The target is a Nitrosopumilus output domain-containing protein from Nitrosotalea, possibly just one domain of it.

Target sequence: MSTIDQDNKVAFMTYVELVLMRHGNINYNLIVSKLQAHYNCGILESLDHPEYLRDVLKEIHKNEYQSIIDEIRIESERLVDMDEFKDNFFKIMLM

Starting minibinder: SRDERDKRLVRRLREALAKGPPRPTLMEILAGLRKLSHAGKASPAVREDAIDLQIEVLHAIAAS

The predicted pose of the binder on its target:
């Protein structure tokens, strides 16, 4: 992965984190805890395994899940040179 | 104090952003702010300032 690709990946994940924090510190901390407990990974590492983040978010946010994914898409639209990565991420999150 | 130190760090990072730095510097600023926003010991005011500034940095990265 090139340095530019890595920088863009970190920027994308930061948009994800900021959206999740906006939906409540208690829920955000619970997401981090469940990722660690169930999958032994941090939230940034969950980019390599988006299905882990999907499972935890669906469990915690339930009926709000889709609106949170939509918000992440909207916030990350400013990040232009990652269409393939973003498409794959959102494909998995919608499964 | 930690809080005074953290506030000075946020101020310095905001000043660095205002200079219009190149992308590698933007990534360094972002990394510093992320650490502050995730730190369990950071005050609520510092954490919120760091989150707000991360949004500004992300906009600058997107425009770079």
């Amino acid at each position: 992965m090139s340095t530019i690709d890595q920088d863009n990946k970190v920027a994308f994940m930061t948009y994800v984190e900021l959206v999740l924090m906006r939906h409540g510190n208690i829920n955000y901390n619970l997401i981090v805890s469940k990722l660690q407990a169930h999958y032994n990974c941090g939230i940034l590492e969950s980019l390599d395994h988006p299905e882990y983040l999907r499972d935890v978010l669906k469990e915690i946010h339930k009926n709000e899940y889709q609106s949170i994914i939509d918000e992440i898409r909207i916030e990350s639209e400013r990040l232009v040179d990652m269409d393939e990565f973003k498409d794959n991420f959102f494909k998995i999150m919608l499964m | 104090s930690r809080d005074e130190r953290d506030k000075r760090l946020v101020r310095r990072l905001r000043e660095a952003l205002a200079k219009g730095p190149p992308r590698p510097t933007l990534m360094e600023i972002l990394a510093g702010l992320r650490k502050l926003s995730h730190a369990g010991k950071a005050s609520p005011a510092v954490r919120e300032d760091a989150i707000d500034l991360q949004i500004e940095v992300l906009h600058a990265i997107a425009a770079s």

All structures here are computed, and the effect of each replacement is inferred from those predictions rather than measured.

Problem: What does His38Asp/His59Glu do to the starting binder?

Solution: It ranks far worse, so the start remains the working design. Binder His38 originally rests against target Tyr28, and binder His59 hydrogen-bonds to target Arg78. With both histidines turned into acids, the binder can no longer be placed reliably, and the two effects cannot be separated.

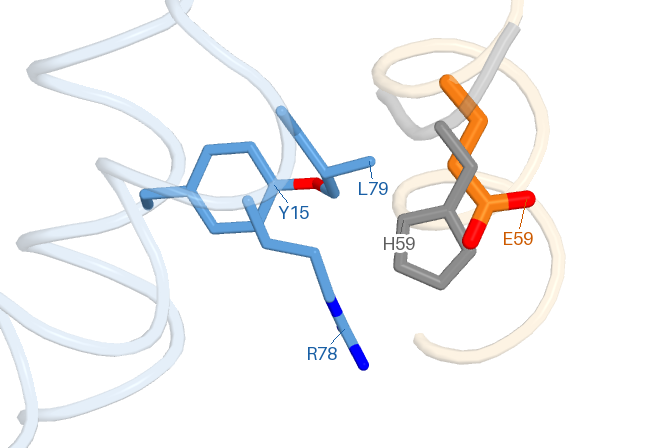
His59Glu near target Tyr15, Arg78 and Leu79, with the old side chain gray, the new one orange and target residues blue. Dashes in these pictures mark polar contacts in a single prediction; the description keeps to bonds found in a majority of the models.

Problem: How does Leu58Val fare?

Solution: Predicted binding is weaker, and leucine stays. From the binder's third helix, Leu58 nestles among target Ala11, Thr14 and Tyr15. Valine is also hydrophobic but may be too short to fill that space, although the new complex is too uncertain to show this.

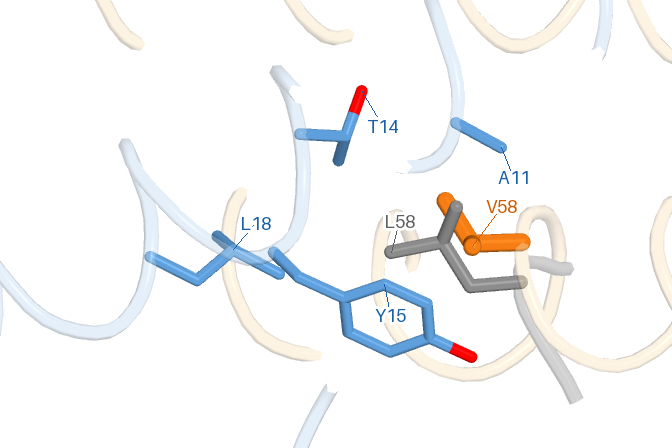
Leu58Val among target Ala11, Thr14, Tyr15 and Leu18.

Problem: What happens with Arg34Leu/Ala62Thr?

Solution: The pair is predicted to weaken binding greatly and is dropped. Arg34, on the binder's second helix, forms a salt bridge with target Glu17 and touches Thr14, while binder Ala62 meets target Arg78. Leucine removes the charge and threonine adds bulk. Either might explain why no dependable binding arrangement emerges.

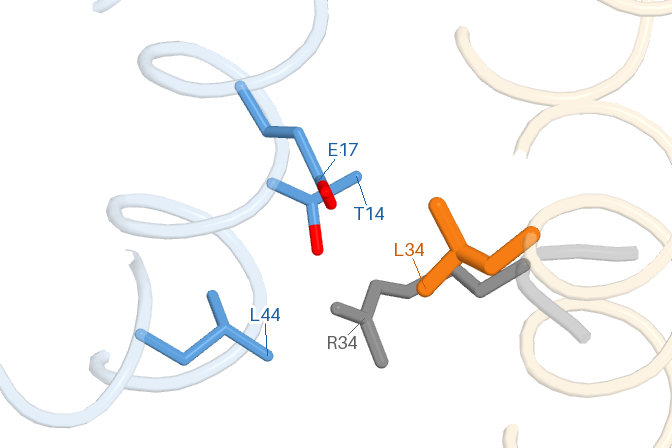
Arg34Leu beside target Thr14, Glu17 and Leu44.

Problem: What about Arg34Ile on its own?

Solution: This trial also ranks far worse, and arginine is kept. A single replacement is enough to leave the binder's position unresolved. Isoleucine cannot pair with the negative charge of target Glu17, which makes the lost salt bridge a likely cause.

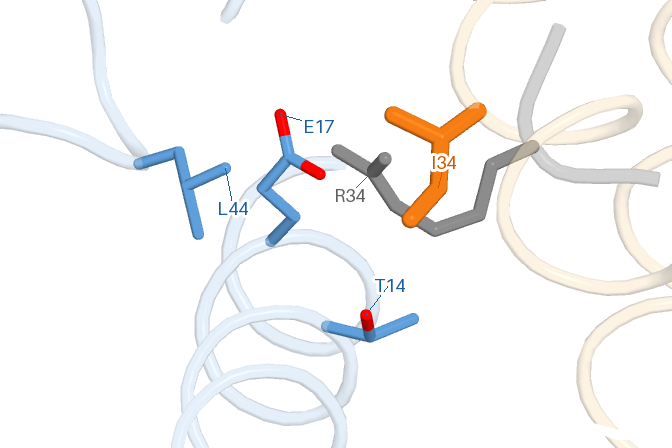
Arg34Ile with target Thr14, Glu17 and Leu44.

Problem: Where does Ile55Val rank?

Solution: It ranks about the same, and the working design keeps isoleucine. Both side chains reach from the binder's third helix to just graze target Leu18 and Arg22, so the extra carbon of isoleucine apparently contributes little.

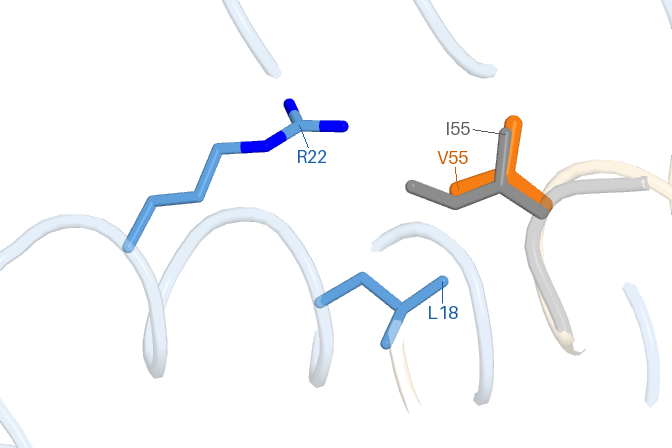
Ile55Val next to target Leu18 and Arg22.

Problem: How does Met27Trp affect the design?

Solution: Predicted binding is stronger, and Trp27 enters the working design. On the binder's second helix, methionine lies against target Asp7 and Val10. Tryptophan's broad ring also reaches Ala11, which may help by burying more surface. Elsewhere, binder Ile55 settles against target Leu18 and binder His59 gains a hydrogen bond to target Tyr15, while binder Arg23 loses its bond to target Asn8.

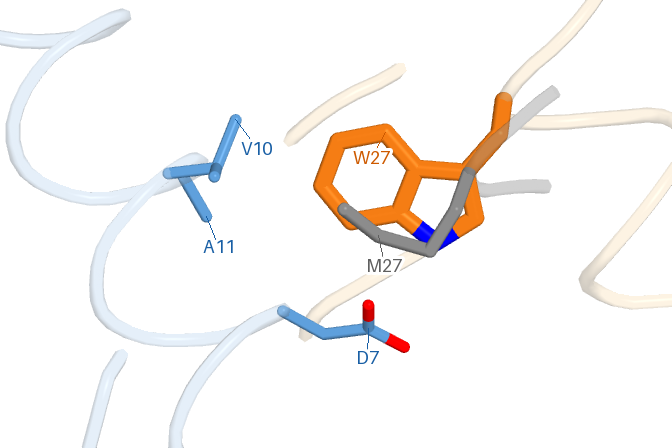
Met27Trp alongside target Asp7, Val10 and Ala11.

Problem: What is the effect of His38Ala?

Solution: The design ranks far worse and is set aside. In the working design, binder His38 hydrogen-bonds to target Glu17 and Tyr28 and leans on Met21. Alanine's methyl group can make neither bond, which may be why the prediction finds no convincing fit.

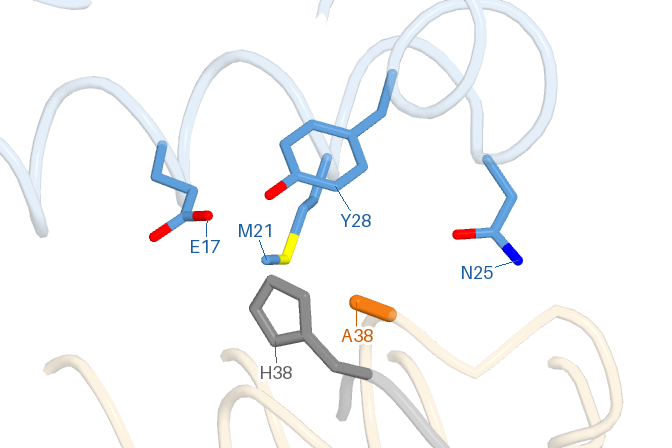
His38Ala near target Glu17, Met21, Asn25 and Tyr28.

Problem: How does Trp27Met/Gln54Ala compare with the working design?

Solution: It ranks worse, so neither replacement is carried forward. Binder position 27 gives up target Ala11, while alanine at 54 touches target Leu18 as glutamine did. Among other shifts, binder Arg23 regains its hydrogen bond to target Asn8, and binder His59 loses its own to target Tyr15. Undoing the tryptophan could account for the decline, leaving alanine's effect unknown.

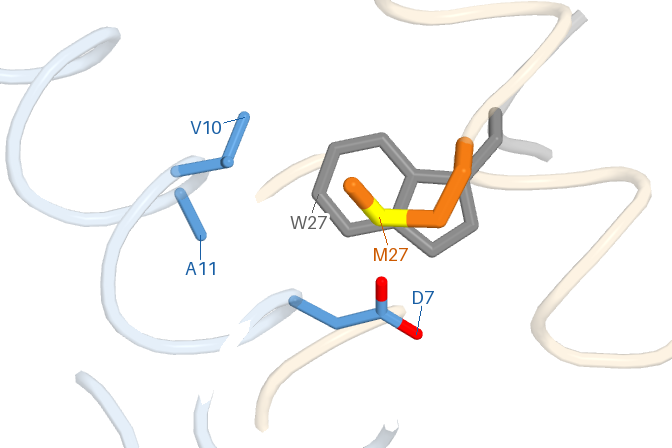
Trp27Met with target Asp7, Val10 and Ala11.

Problem: What comes of His38Tyr/Leu58Ala?

Solution: Predicted binding is much weaker, and the pair is discarded. There is no trustworthy complex to inspect. Tyrosine may not reproduce histidine's hydrogen bonds to target Glu17 and Tyr28, and alanine probably leaves a gap at target Ala11, Thr14 and Tyr15, consistent with the earlier valine trial at binder position 58.

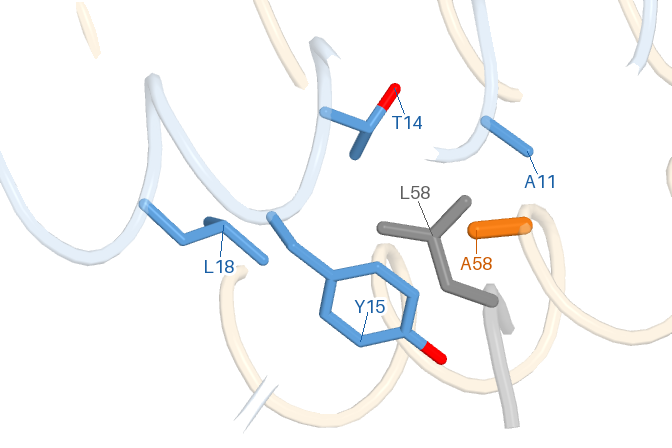
Leu58Ala among target Ala11, Thr14, Tyr15 and Leu18.

Problem: What does His38Ala/Ile55Phe do?

Solution: It is predicted to strengthen binding, and both replacements join the working design. Binder Ala38 only brushes target Met21, and binder Ile51 loses target Leu18. However, where Ile55 leaned on Leu18 alone, Phe55 spreads across target Tyr15, Leu18, Val19, Arg22 and Glu75. Since His38Ala alone ranks far worse in the same background, the gain points to phenylalanine, whose ring seems to fill space that isoleucine leaves open.

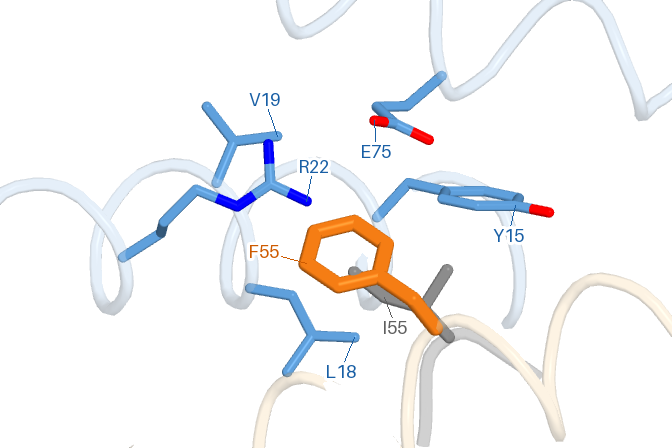
Ile55Phe with target Tyr15, Leu18, Val19, Arg22 and Glu75.

Problem: How does the design respond to Trp27Met/Lys35Pro?

Solution: It ranks far better, and both replacements are carried forward. Binder Met27 keeps target Asp7 and Val10 but loses Ala11, and neither lysine nor proline at binder position 35 makes a lasting target contact. Meanwhile, binder Ser37 gains target Met21 and binder Ile51 recovers target Leu18. Proline can bend a helix and might reseat the second one, but the contacts do not explain so large a gain, and neither replacement can claim it alone.

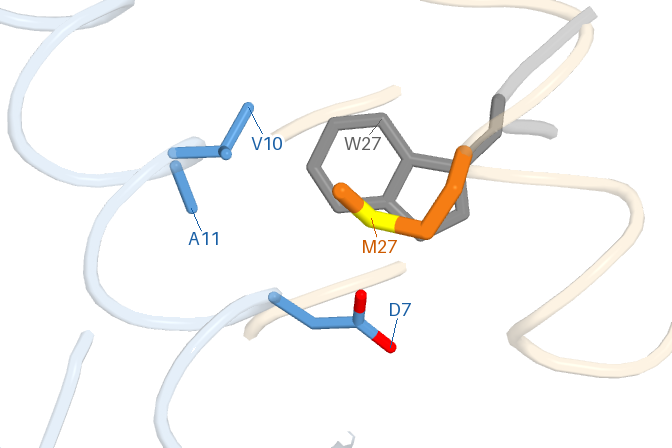
Trp27Met beside target Asp7, Val10 and Ala11.

Problem: What follows from Arg23His/Met27Tyr?

Solution: Predicted binding is far weaker, so the working design stands. Binder Tyr27 retains target Asp7 and Val10 and adds a hydrogen bond to the Asp7 backbone. However, the shorter histidine loses arginine's bond to target Asn8, and binder Ile51 slips off target Leu18. An earlier improvement also lost the Asn8 bond, so that loss may not be the whole explanation.

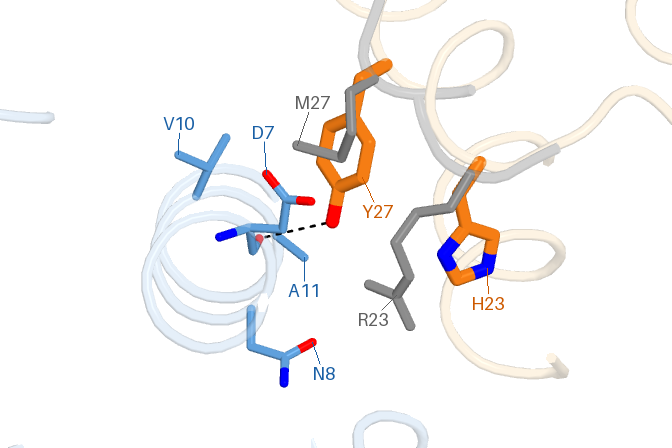
Arg23His/Met27Tyr near target Asp7, Asn8, Val10 and Ala11.

Problem: Where does Ser37Phe land?

Solution: It ranks worse, and serine stays on the binder's second helix. Both side chains touch target Met21, so the large ring finds no new partner, though binder Gln54 picks up target Thr14. These contacts offer no clear reason for the decline.

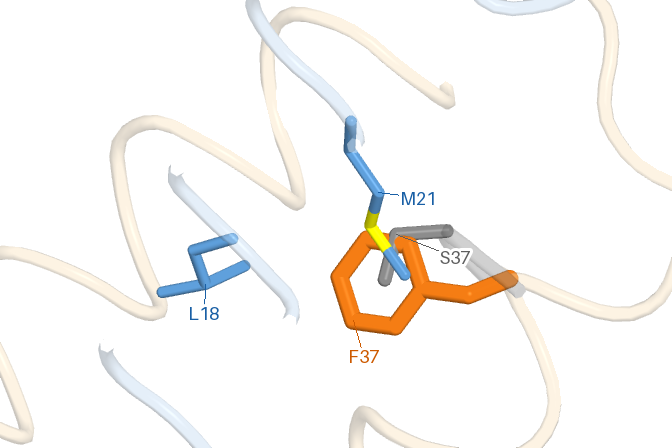
Ser37Phe next to target Leu18 and Met21.

Problem: What does Arg34Met change?

Solution: This replacement is predicted to weaken binding sharply and is not kept. Binder Arg34 pairs with target Glu17 and lies against Leu44, whereas methionine merely skims target Thr14, Glu17 and Met21. A long, flexible side chain appears insufficient here without the positive charge.

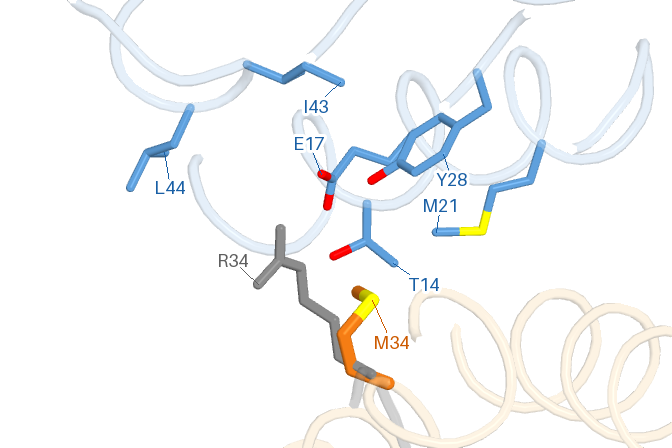
Arg34Met with target Thr14, Glu17, Met21, Tyr28, Ile43 and Leu44.

Problem: How does Leu30Gln/Phe55Tyr turn out?

Solution: The pair ranks far worse and is dropped. Glutamine at binder position 30 still touches target Thr14. Binder Tyr55 keeps target Tyr15, Leu18 and Arg22 and hydrogen-bonds to the Val19 backbone, but loses Glu75. Binder Arg47 also loses its bond to the backbone of target Met21. Both replacements add polar groups that may be costly to bury, though their shares are unknown.

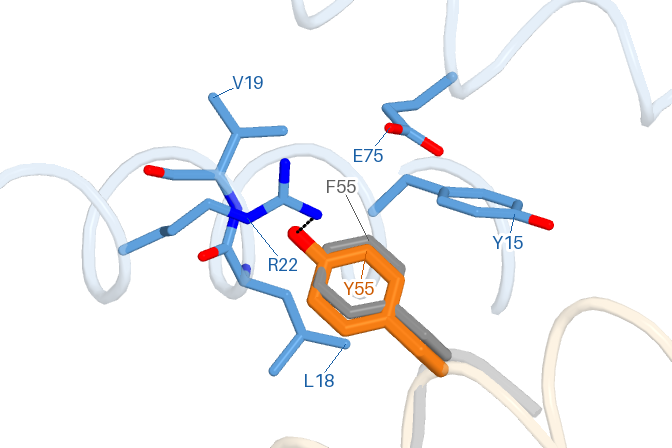
Phe55Tyr among target Tyr15, Leu18, Val19, Arg22 and Glu75.

Problem: What is the result of Arg23Asn/Arg34Trp?

Solution: Predicted binding is much weaker, and both arginines stay. Binder Asn23 fails to reach target Asn8. Binder Trp34 covers target Thr14, Glu17 and Met21 but cannot form a salt bridge. In addition, binder Met27 leaves target Asp7 and Val10, and binder Arg47 loses its hydrogen bond to target Asn25. This fits a need for charge at position 34 without isolating it.

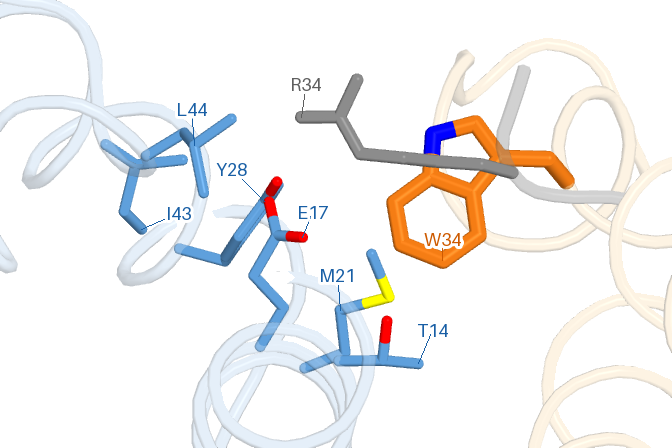
Arg34Trp near target Thr14, Glu17, Met21, Tyr28, Ile43 and Leu44.

Problem: How does Phe55Leu compare?

Solution: It ranks worse, so phenylalanine remains. Leucine holds on to target Tyr15 and Leu18 but misses Arg22 and Glu75. Binder Leu58 and Ala62 lose target Thr14 and Arg78 respectively, although binder His59 gains target Leu79. The site seems to favor the ring's reach as well as its hydrophobicity.

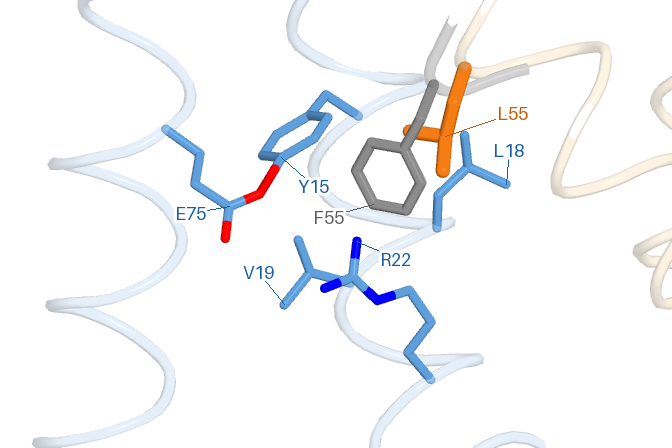
Phe55Leu with target Tyr15, Leu18, Val19, Arg22 and Glu75.

Problem: What happens with Leu30Ser/Arg47Leu?

Solution: Together they are predicted to weaken binding greatly, and neither is adopted. Serine at binder position 30 loses leucine's contact with target Thr14. On the binder's third helix, Leu47 still touches target Asn25 but lacks arginine's hydrogen bonds to that residue and to the Met21 backbone. Either loss could matter, and new contacts from binder Gln54 and Leu58 apparently do not compensate.

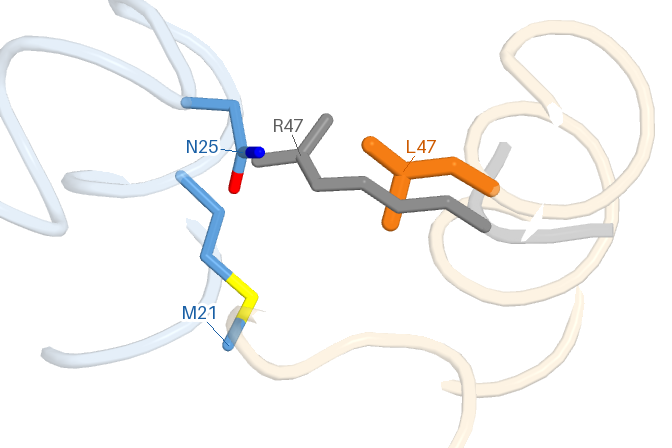
Arg47Leu beside target Met21 and Asn25.

The best design overall carries Lys35Pro/His38Ala/Ile55Phe. It ranks far better than the start, and its interface is predicted with confidence.

Final sequence: SRDERDKRLVRRLREALAKGPPRPTLMEILAGLRPLSAAGKASPAVREDAIDLQFEVLHAIAAS

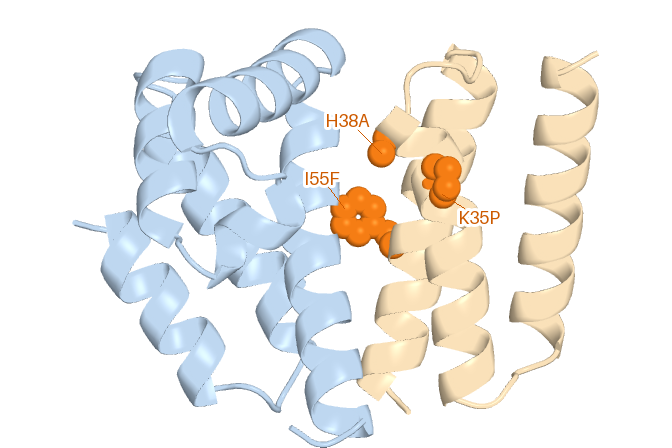
The whole final complex, with the target pale blue, the binder pale orange and side chains that differ from the start as orange spheres.

The predictions favor a binder that lays two helices against this target, combining hydrophobic packing with a few well-placed polar groups. On the binder's third helix, position 55 does best with phenylalanine spanning target Tyr15, Leu18, Arg22 and Glu75. Position 58 favors leucine against target Ala11, Thr14 and Tyr15. On the second helix, the clearest preference is arginine at 34, paired with target Glu17.

Around these, binder Met27, Leu30 and Ile51 supply hydrophobic contacts, while binder Arg23, Arg47 and His59 hydrogen-bond to target Asn8, Asn25 and Tyr15 respectively. Their individual importance is less certain. Binder Pro35 and Ala38 are best read in context: proline arrives only with the return of Met27, and alanine is tolerated only alongside Phe55.

The predictions argue against hydrophobic substitutes for binder Arg34, smaller side chains at 55 or 58, and phenylalanine at 37. Paired trials also suggest caution with acids at 38 and 59, polar residues at 30, and replacement of the arginines at 23 and 47.